Biochemist: The target is an MmcQ/YjbR family DNA-binding protein: MATWDDVRRIAAALPEVTEHASYDGRPVWRVKDKAFAWDRPLRQADLAALGRTAPDGPVLAARVPDLGAKEALLADDPTVYFTTPHFDGFPAVLVRLDGVTTDDLQELLTEAWLCRAPKRLANQYEADH

The starting binder is a nanobody, numbered sequentially along its chain: QVQLVESGGGLVQAGDSLTLSCAASGRTFSIKVMGWFRQHPGKEREFVASIFRDDGDTYYADSVKGRFTISRDDVKNMVYLQMNSLKPEDTAVYYCAAFEHEEDYYGGGGYAYWGQGTQVTVSS

Structure prediction before any mutation:
């Protein structure tokens, strides 16, 4: 099961990633000042919308390339990937961190980074990997 | 597309209170987070307080917790900053900010809407 240390390790291995404290003191990962993943605990509106299905563990938010990719993840593993009305129409997914494998987390964070990184940097990364 | 206008700044003495107002106009339905930032002379803009539209949750910089209160009036499209127990260190230009997506709130702030700012000066 993945931890915040796994998130930090994977993010730090990606080019030009920096970790910042958000305004509530929680980590945000940016590439060139664009956030691609962040520690995102559920807020009251999220809890109200999810009801009894709301997870009570750590939650990671991550960008995805588009709404199709979002729908694919949500359908593929709904015990791990979820969303709330706050994120409707927005290409980001919420992740139960204690439910995702480190291999899947690495793929997720790499894809999130790729869709937010400048094109030249993303192209160079894909050419090298 | 969204315009923000701050008001209520001025010169006060240490220990005084002030209320800042931010009037939002335009396509405000898309705004998810509003907040207050401030810029001390010669320094970068820093976070003061924020309020989320969907649930009213608020966040504060450690330096202002217990002294400042952010609030909003959805009918008037207003956001307020009540500043109590003001200190000389609070002297700054205060900016209202609006964020359409929370990733912009968590990002470097480059895609936020900003007001022109209002000066607050606290004399000792």
């Amino acid at each position: 099961m993945a931890t915040w240390d796994d998130v930090r390790r994977i993010a730090a291995a990606l080019p030009e990633v920096t970790e910042h404290a958000s305004y509530d003191g929680r980590p945000v990962w940016r590439v060139k000042d664009k956030a691609f993943a962040w520690d995102r605990p559920l807020r009251q509106a999220d809890l109200a919308a999810l009801g009894r299905t709301a997870p009570d563990g750590p939650v990671l938010a991550a960008r995805v390339p588009d709404l199709g990719a979002k729908e694919a993840l949500l359908a593929d593993d709904p015990t791990v990937y979820f969303t709330t009305p706050h994120f409707d129409g927005f290409p980001a997914v919420l992740v139960r961190l204690d439910g995702v494998t480190t291999d899947d987390l690495q793929e997720l964070l790499t894809e999130a980074w790729l869709c937010r990184a400048p094109k030249r940097l993303a192209n160079q990364y894909e050419a090298d990997h | 597309q969204v315009q923000l206008v701050e008001s209520g700044g001025g010169l006060v003495q240490a220990g005084d209170s002030l209320t800042l107002s931010c009037a939002a106009s335009g396509r405000t339905f898309s705004i998810k987070v509003m907040g207050w930032f401030r810029q001390h002379p010669g320094k970068e803009r820093e976070f003061v307080a924020s309020i989320f539209r969907d649930d009213g949750d608020t966040y504060y910089a450690d330096s202002v917790k217990g002294r400042f209160t952010i609030s909003r009036d959805d009918v008037k499209n207003m956001v307020y900053l009540q500043m109590n127990s003001l200190k000389p260190e609070d002297t700054a230009v205060y900016y209202c900010a609006a964020f359409e997506h929370e990733e912009d709130y968590y990002g470097g702030g480059g895609y936020a809407y900003w007001g022109q700012g209002t000066q607050v000066t606290v004399s000792s």

Where do they meet?

Structural biologist: The nanobody's CDR3 loop lies over the target's strand residue Trp38, its loop residues His86, Phe87 and Phe90, and several arginines. CDR2 faces the target's Arg43, while the nanobody's framework residues Phe37 and Phe47 rest on the target's Tyr23. All structures and binding outcomes here are computed, not measured.

Biochemist: Each trial replaces binder residues in the reference, the best design so far. Is phenylalanine 52 to tryptophan, with glutamate 102 to leucine, bad news for binding?

Structural biologist: Yes, predicted binding falls sharply. In CDR2, Phe52 lies against the target's Arg43. In CDR3, Glu102 hydrogen-bonds to the target's Trp38 and His86 and forms salt bridges with Arg40 and Arg43. Leucine can do neither, a plausible cause, but the variant has no reliable pose and the replacements are confounded.

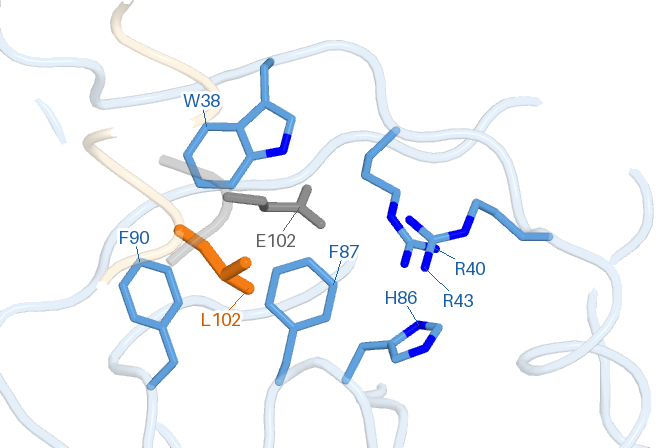
Glutamate 102 to leucine near the target's Trp38, Arg40, Arg43 and His86, with the old side chain gray, the new one orange and target residues blue. Each close-up shows one of several predicted models, with close polar atoms joined by dashes; a bond that most other predictions lack is treated as absent in the text.

Biochemist: How does glutamate 103 to valine, with glycine 108 to tryptophan, rank?

Structural biologist: Below the reference in predicted binding. Both are in CDR3: Glu103 pairs with the target's Arg63 and Arg116, and Gly108 makes a backbone hydrogen bond with its Asp33. Lost charge or added bulk could be responsible; the new contacts are uncertain.

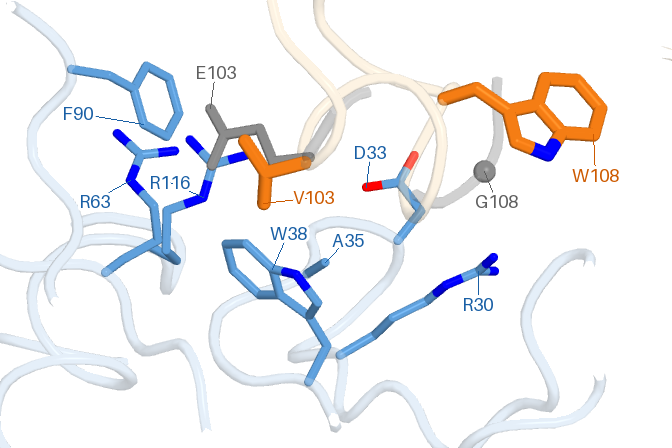
Glutamate 103 to valine and glycine 108 to tryptophan, with the target's Asp33, Arg63 and Arg116.

Biochemist: Should tyrosine 105 to glycine keep, gain or lose binding?

Structural biologist: It is expected to lose a great deal, with no dependable pose. Tyr105 rests against the target's Tyr23. Glycine removes that aromatic contact and may also loosen CDR3.

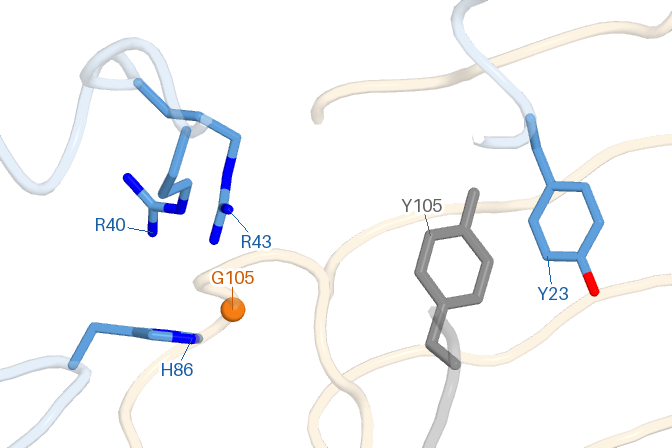
Tyrosine 105 to glycine near the target's Tyr23, overlaid on the reference pose.

Biochemist: Is tyrosine 105 to aspartate bad news?

Structural biologist: Yes, the predicted loss is again large and the placement uncertain. Neither glycine nor a short acid substitutes, which suggests that the ring against the target's Tyr23 matters.

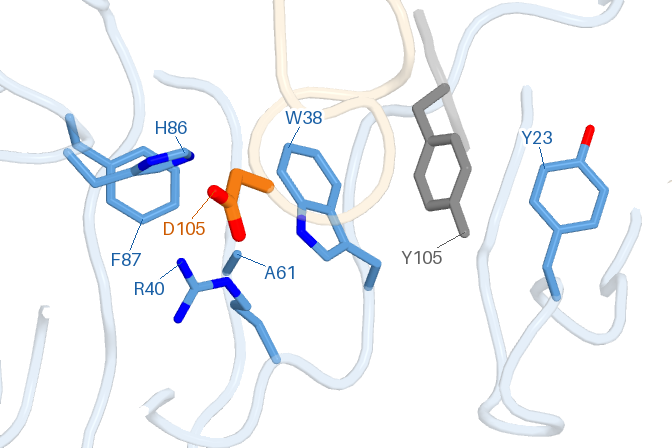
Tyrosine 105 to aspartate near the target's Tyr23 and Arg40, overlaid on the reference pose.

Biochemist: Where does glutamate 103 to aspartate, with tyrosine 106 to arginine, stand?

Structural biologist: Far below the reference in predicted binding. In CDR3, Tyr106 covers the target's Ser22, Val28 and Trp38. Asp103 keeps its charge but may be too short to reach the target's Arg63 and Arg116. With no trustworthy pose, neither replacement can be singled out.

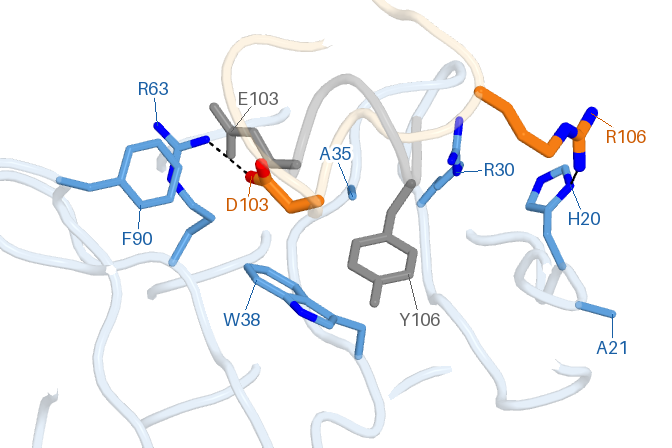
Glutamate 103 to aspartate and tyrosine 106 to arginine, with the target's Arg30, Trp38 and Arg63.

Biochemist: Does aspartate 55 to leucine, with glycine 107 to arginine, keep, gain or lose binding?

Structural biologist: It is predicted to lose binding, and its position is unresolved. Leucine cannot make the salt bridge from CDR2's Asp55 to the target's Arg43. In CDR3, Gly107 has a backbone hydrogen bond with the target's Arg30, which might repel an incoming arginine.

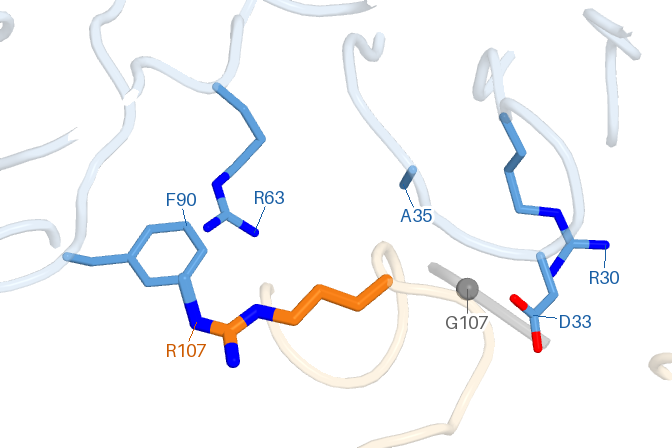
Glycine 107 to arginine near the target's Arg30, Asp33 and Ala35.

Biochemist: Does glutamate 102 to aspartate, with glycine 107 to aspartate, hurt?

Structural biologist: Yes, modelled binding weakens, and no pose is convincing. Asp102 may fall short of glutamate's partners, or Asp107 may sit badly near the target's Asp33.

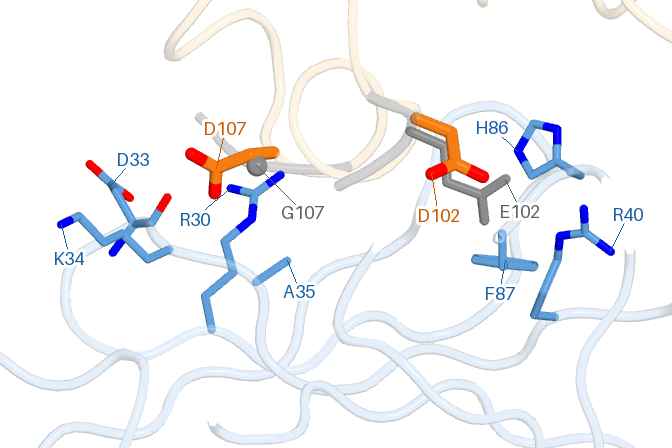
Glutamate 102 and glycine 107 each to aspartate, overlaid on the reference pose near the target's Asp33, Arg40 and His86.

Biochemist: How does tyrosine 59 to lysine, with glutamate 102 to glutamine, rank?

Structural biologist: Below the reference in predicted binding, without a secure pose. In CDR2, Tyr59 leans on the target's Asp24, which lysine might suit. Glutamine keeps glutamate's length but not its charge, so lost salt bridges could explain this, though neither replacement is isolated.

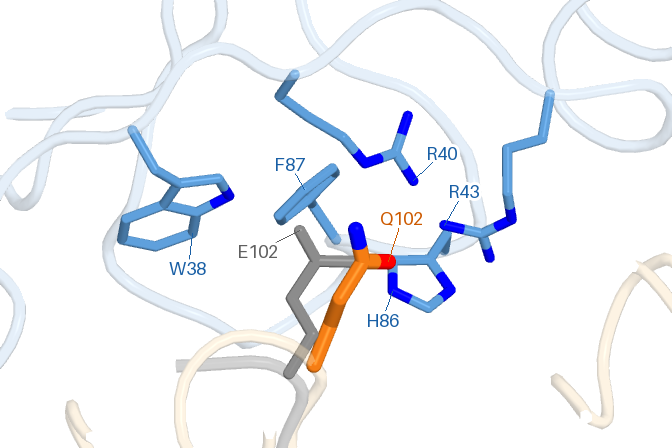
Glutamate 102 to glutamine, overlaid on the reference pose near the target's Trp38, Arg40 and Arg43.

Biochemist: What is expected of tyrosine 59 to serine, with glycine 107 to serine?

Structural biologist: A large predicted gain in binding, so both enter the reference. Ser59 only grazes the target's Asp24, while Ser107 hydrogen-bonds to the backbone of its Ala35. The binder's Phe52 also gains contact with the target's His86, and the binder's Asp57 a salt bridge with Arg43. A small hydroxyl may anchor CDR3, and less bulk may let CDR2 settle, but the credit cannot be divided.

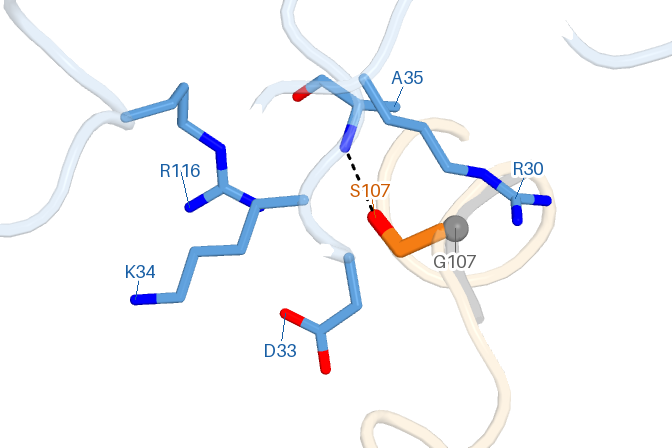
Glycine 107 to serine near the target's Arg30, Lys34 and Ala35.

Biochemist: Is histidine 101 to lysine, with glutamate 103 to valine, bad news?

Structural biologist: Yes, predicted binding drops steeply. CDR3's His101 rests on the target's Phe90, whereas lysine finds no lasting partner. Val103 still touches the target's Trp38 and Phe90 but loses both salt bridges. The new contacts of the binder's Phe52 and Asp57 also vanish, suggesting that the disturbance spreads.

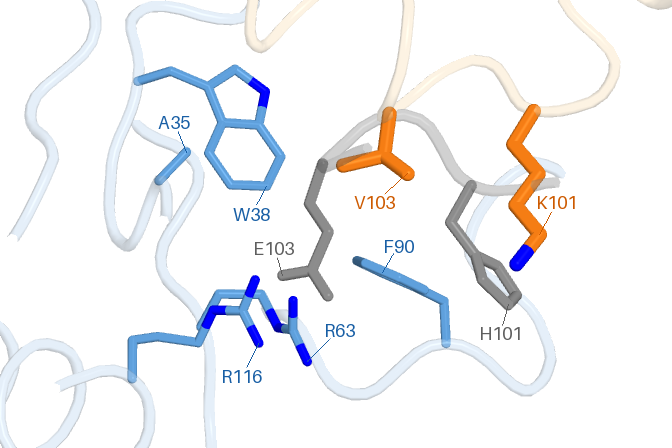
Histidine 101 to lysine and glutamate 103 to valine, with the target's Arg63, Phe90 and Arg116.

Biochemist: Where does histidine 101 to threonine rank?

Structural biologist: Far below the reference in predicted binding, and it cannot be placed reliably. Like lysine, threonine has no flat ring, which is probably what suits the target's Phe90.

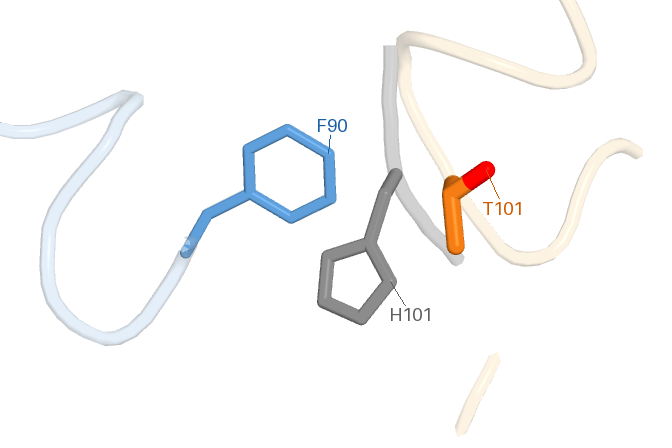
Histidine 101 to threonine beside the target's Phe90.

Biochemist: Should phenylalanine 52 to glutamine, with serine 59 to asparagine, keep, gain or lose binding?

Structural biologist: It is expected to lose heavily, and the pose is doubtful. Glutamine removes the ring against the target's Arg43 and His86, although extra bulk near its Asp24 could also contribute.

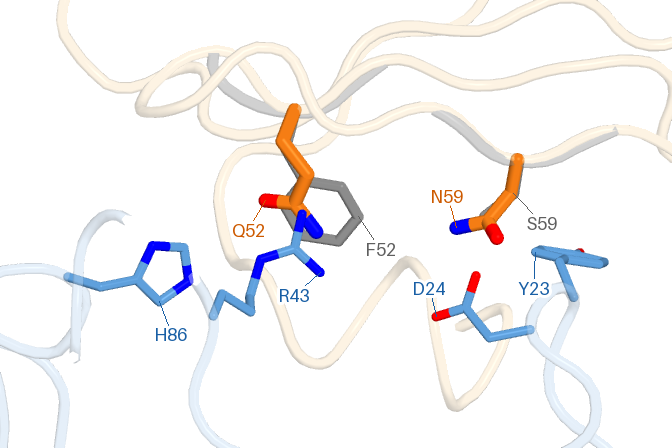
Phenylalanine 52 to glutamine and serine 59 to asparagine, overlaid on the reference pose near the target's Asp24, Arg43 and His86.

Biochemist: Is phenylalanine 52 to tryptophan, alone, bad news?

Structural biologist: No, it is good news: predicted binding improves, and Trp52 joins the reference. It touches the same target residues, Arg43 and His86, and its broader ring presumably covers them better. That points to Leu102 in the first trial, though the reference has since changed.

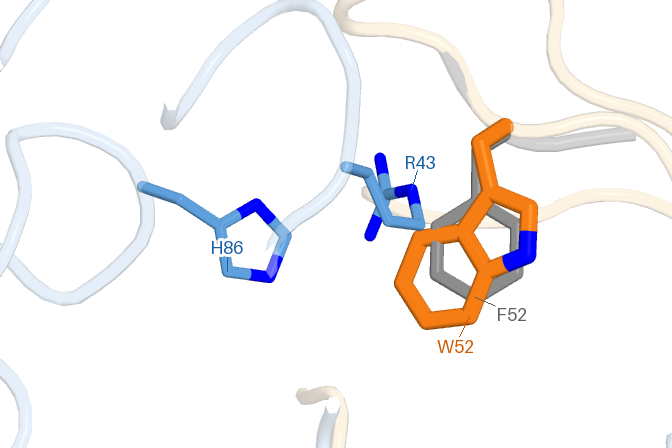
Phenylalanine 52 to tryptophan beside the target's Arg43 and His86.

Biochemist: How does tyrosine 106 to arginine, with tyrosine 111 to lysine, rank?

Structural biologist: Above the reference in predicted binding, so both are carried forward. Arg106 gives up the target's Val28 but keeps Trp38 and the backbone bond to Arg30, adding a hydrogen bond to Ser22 and a salt bridge with Asp24. These may outweigh its closeness to the positive Arg40. In CDR3, Lys111 loses tyrosine's contacts with the target's Asp33 and Lys34, and the binder's Asp54 and Ser59 lose hydrogen bonds. Arg106 looks the likelier contributor, but it is not tested alone.

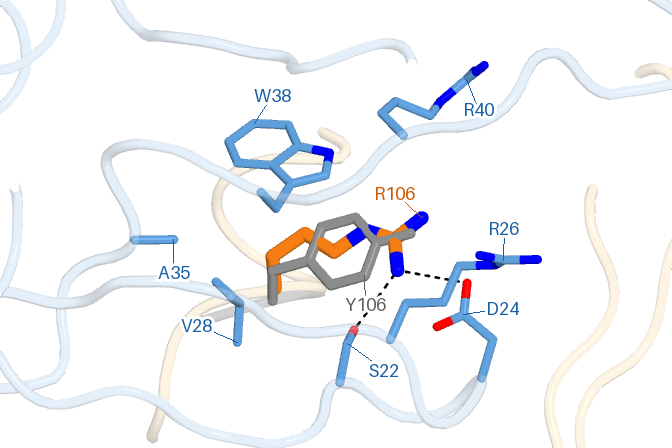
Tyrosine 106 to arginine among the target's Ser22, Asp24, Trp38 and Arg40.

Biochemist: Does aspartate 54 to tyrosine, with aspartate 55 to threonine, keep, gain or lose binding?

Structural biologist: It is predicted to lose substantially, with no settled pose. Both CDR2 aspartates pair with the target's Arg43, and Asp55 also hydrogen-bonds to the backbone of its Gln44 and Ala45. Losing these probably costs more than any relief of repulsion between the binder's Asp54 and the target's Asp46.

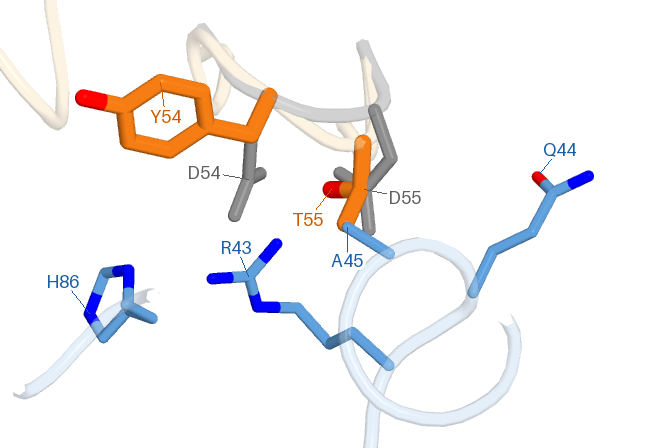
Aspartate 54 to tyrosine and aspartate 55 to threonine, overlaid on the reference pose near the target's Arg43, Gln44 and Ala45.

Biochemist: Is glycine 108 to asparagine bad news?

Structural biologist: Neither good nor bad: predicted binding is about level, and the reference keeps glycine. Asparagine retains the backbone bond to the target's Asp33 and adds packing and another hydrogen bond there. The contacts do not explain why this brings no gain.

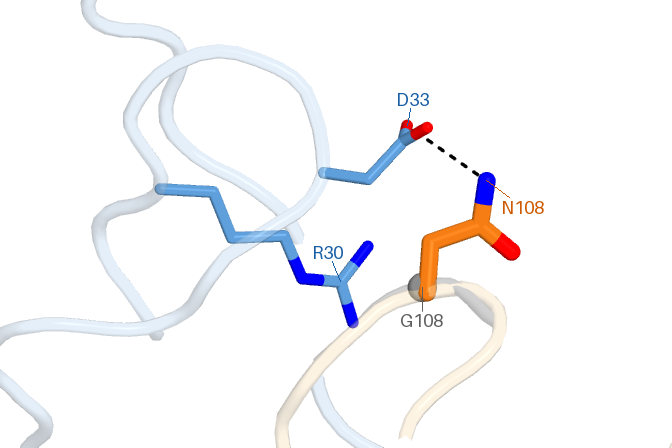
Glycine 108 to asparagine near the target's Arg30 and Asp33.

Biochemist: Which design is best overall?

Structural biologist: The one with Trp52, Ser59, Arg106, Ser107 and Lys111. Its interface is confidently modelled, and its predicted binding is far better than the start's: QVQLVESGGGLVQAGDSLTLSCAASGRTFSIKVMGWFRQHPGKEREFVASIWRDDGDTSYADSVKGRFTISRDDVKNMVYLQMNSLKPEDTAVYYCAAFEHEEDYRSGGGKAYWGQGTQVTVSS

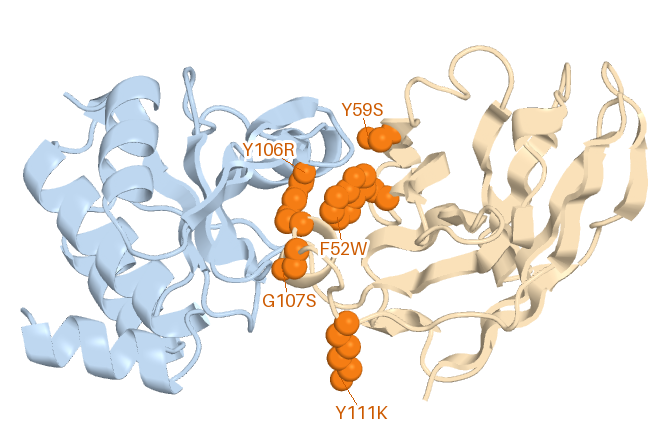
The final complex, with the target pale blue, the binder pale orange and the side chains that differ from the start as orange spheres.

Biochemist: What does this target want from a binder?

Structural biologist: The predictions favor acids facing its arginines: aspartates at binder positions 54 and 55 for Arg43, and glutamates at 102 for Arg40 and at 103 for Arg63 and Arg116. They favor rings too: Trp52 against the target's Arg43 and His86, His101 against Phe90, and Tyr105 against Tyr23. Serines at 59 and 107 do well together, as does Arg106, reaching the target's Asp24, when paired with Lys111. Position 108 accepts glycine or asparagine.

They argue against removing those rings, putting a charge at 107, or neutralizing or shortening the acids, though the evidence on 107 and the acids comes only from paired replacements.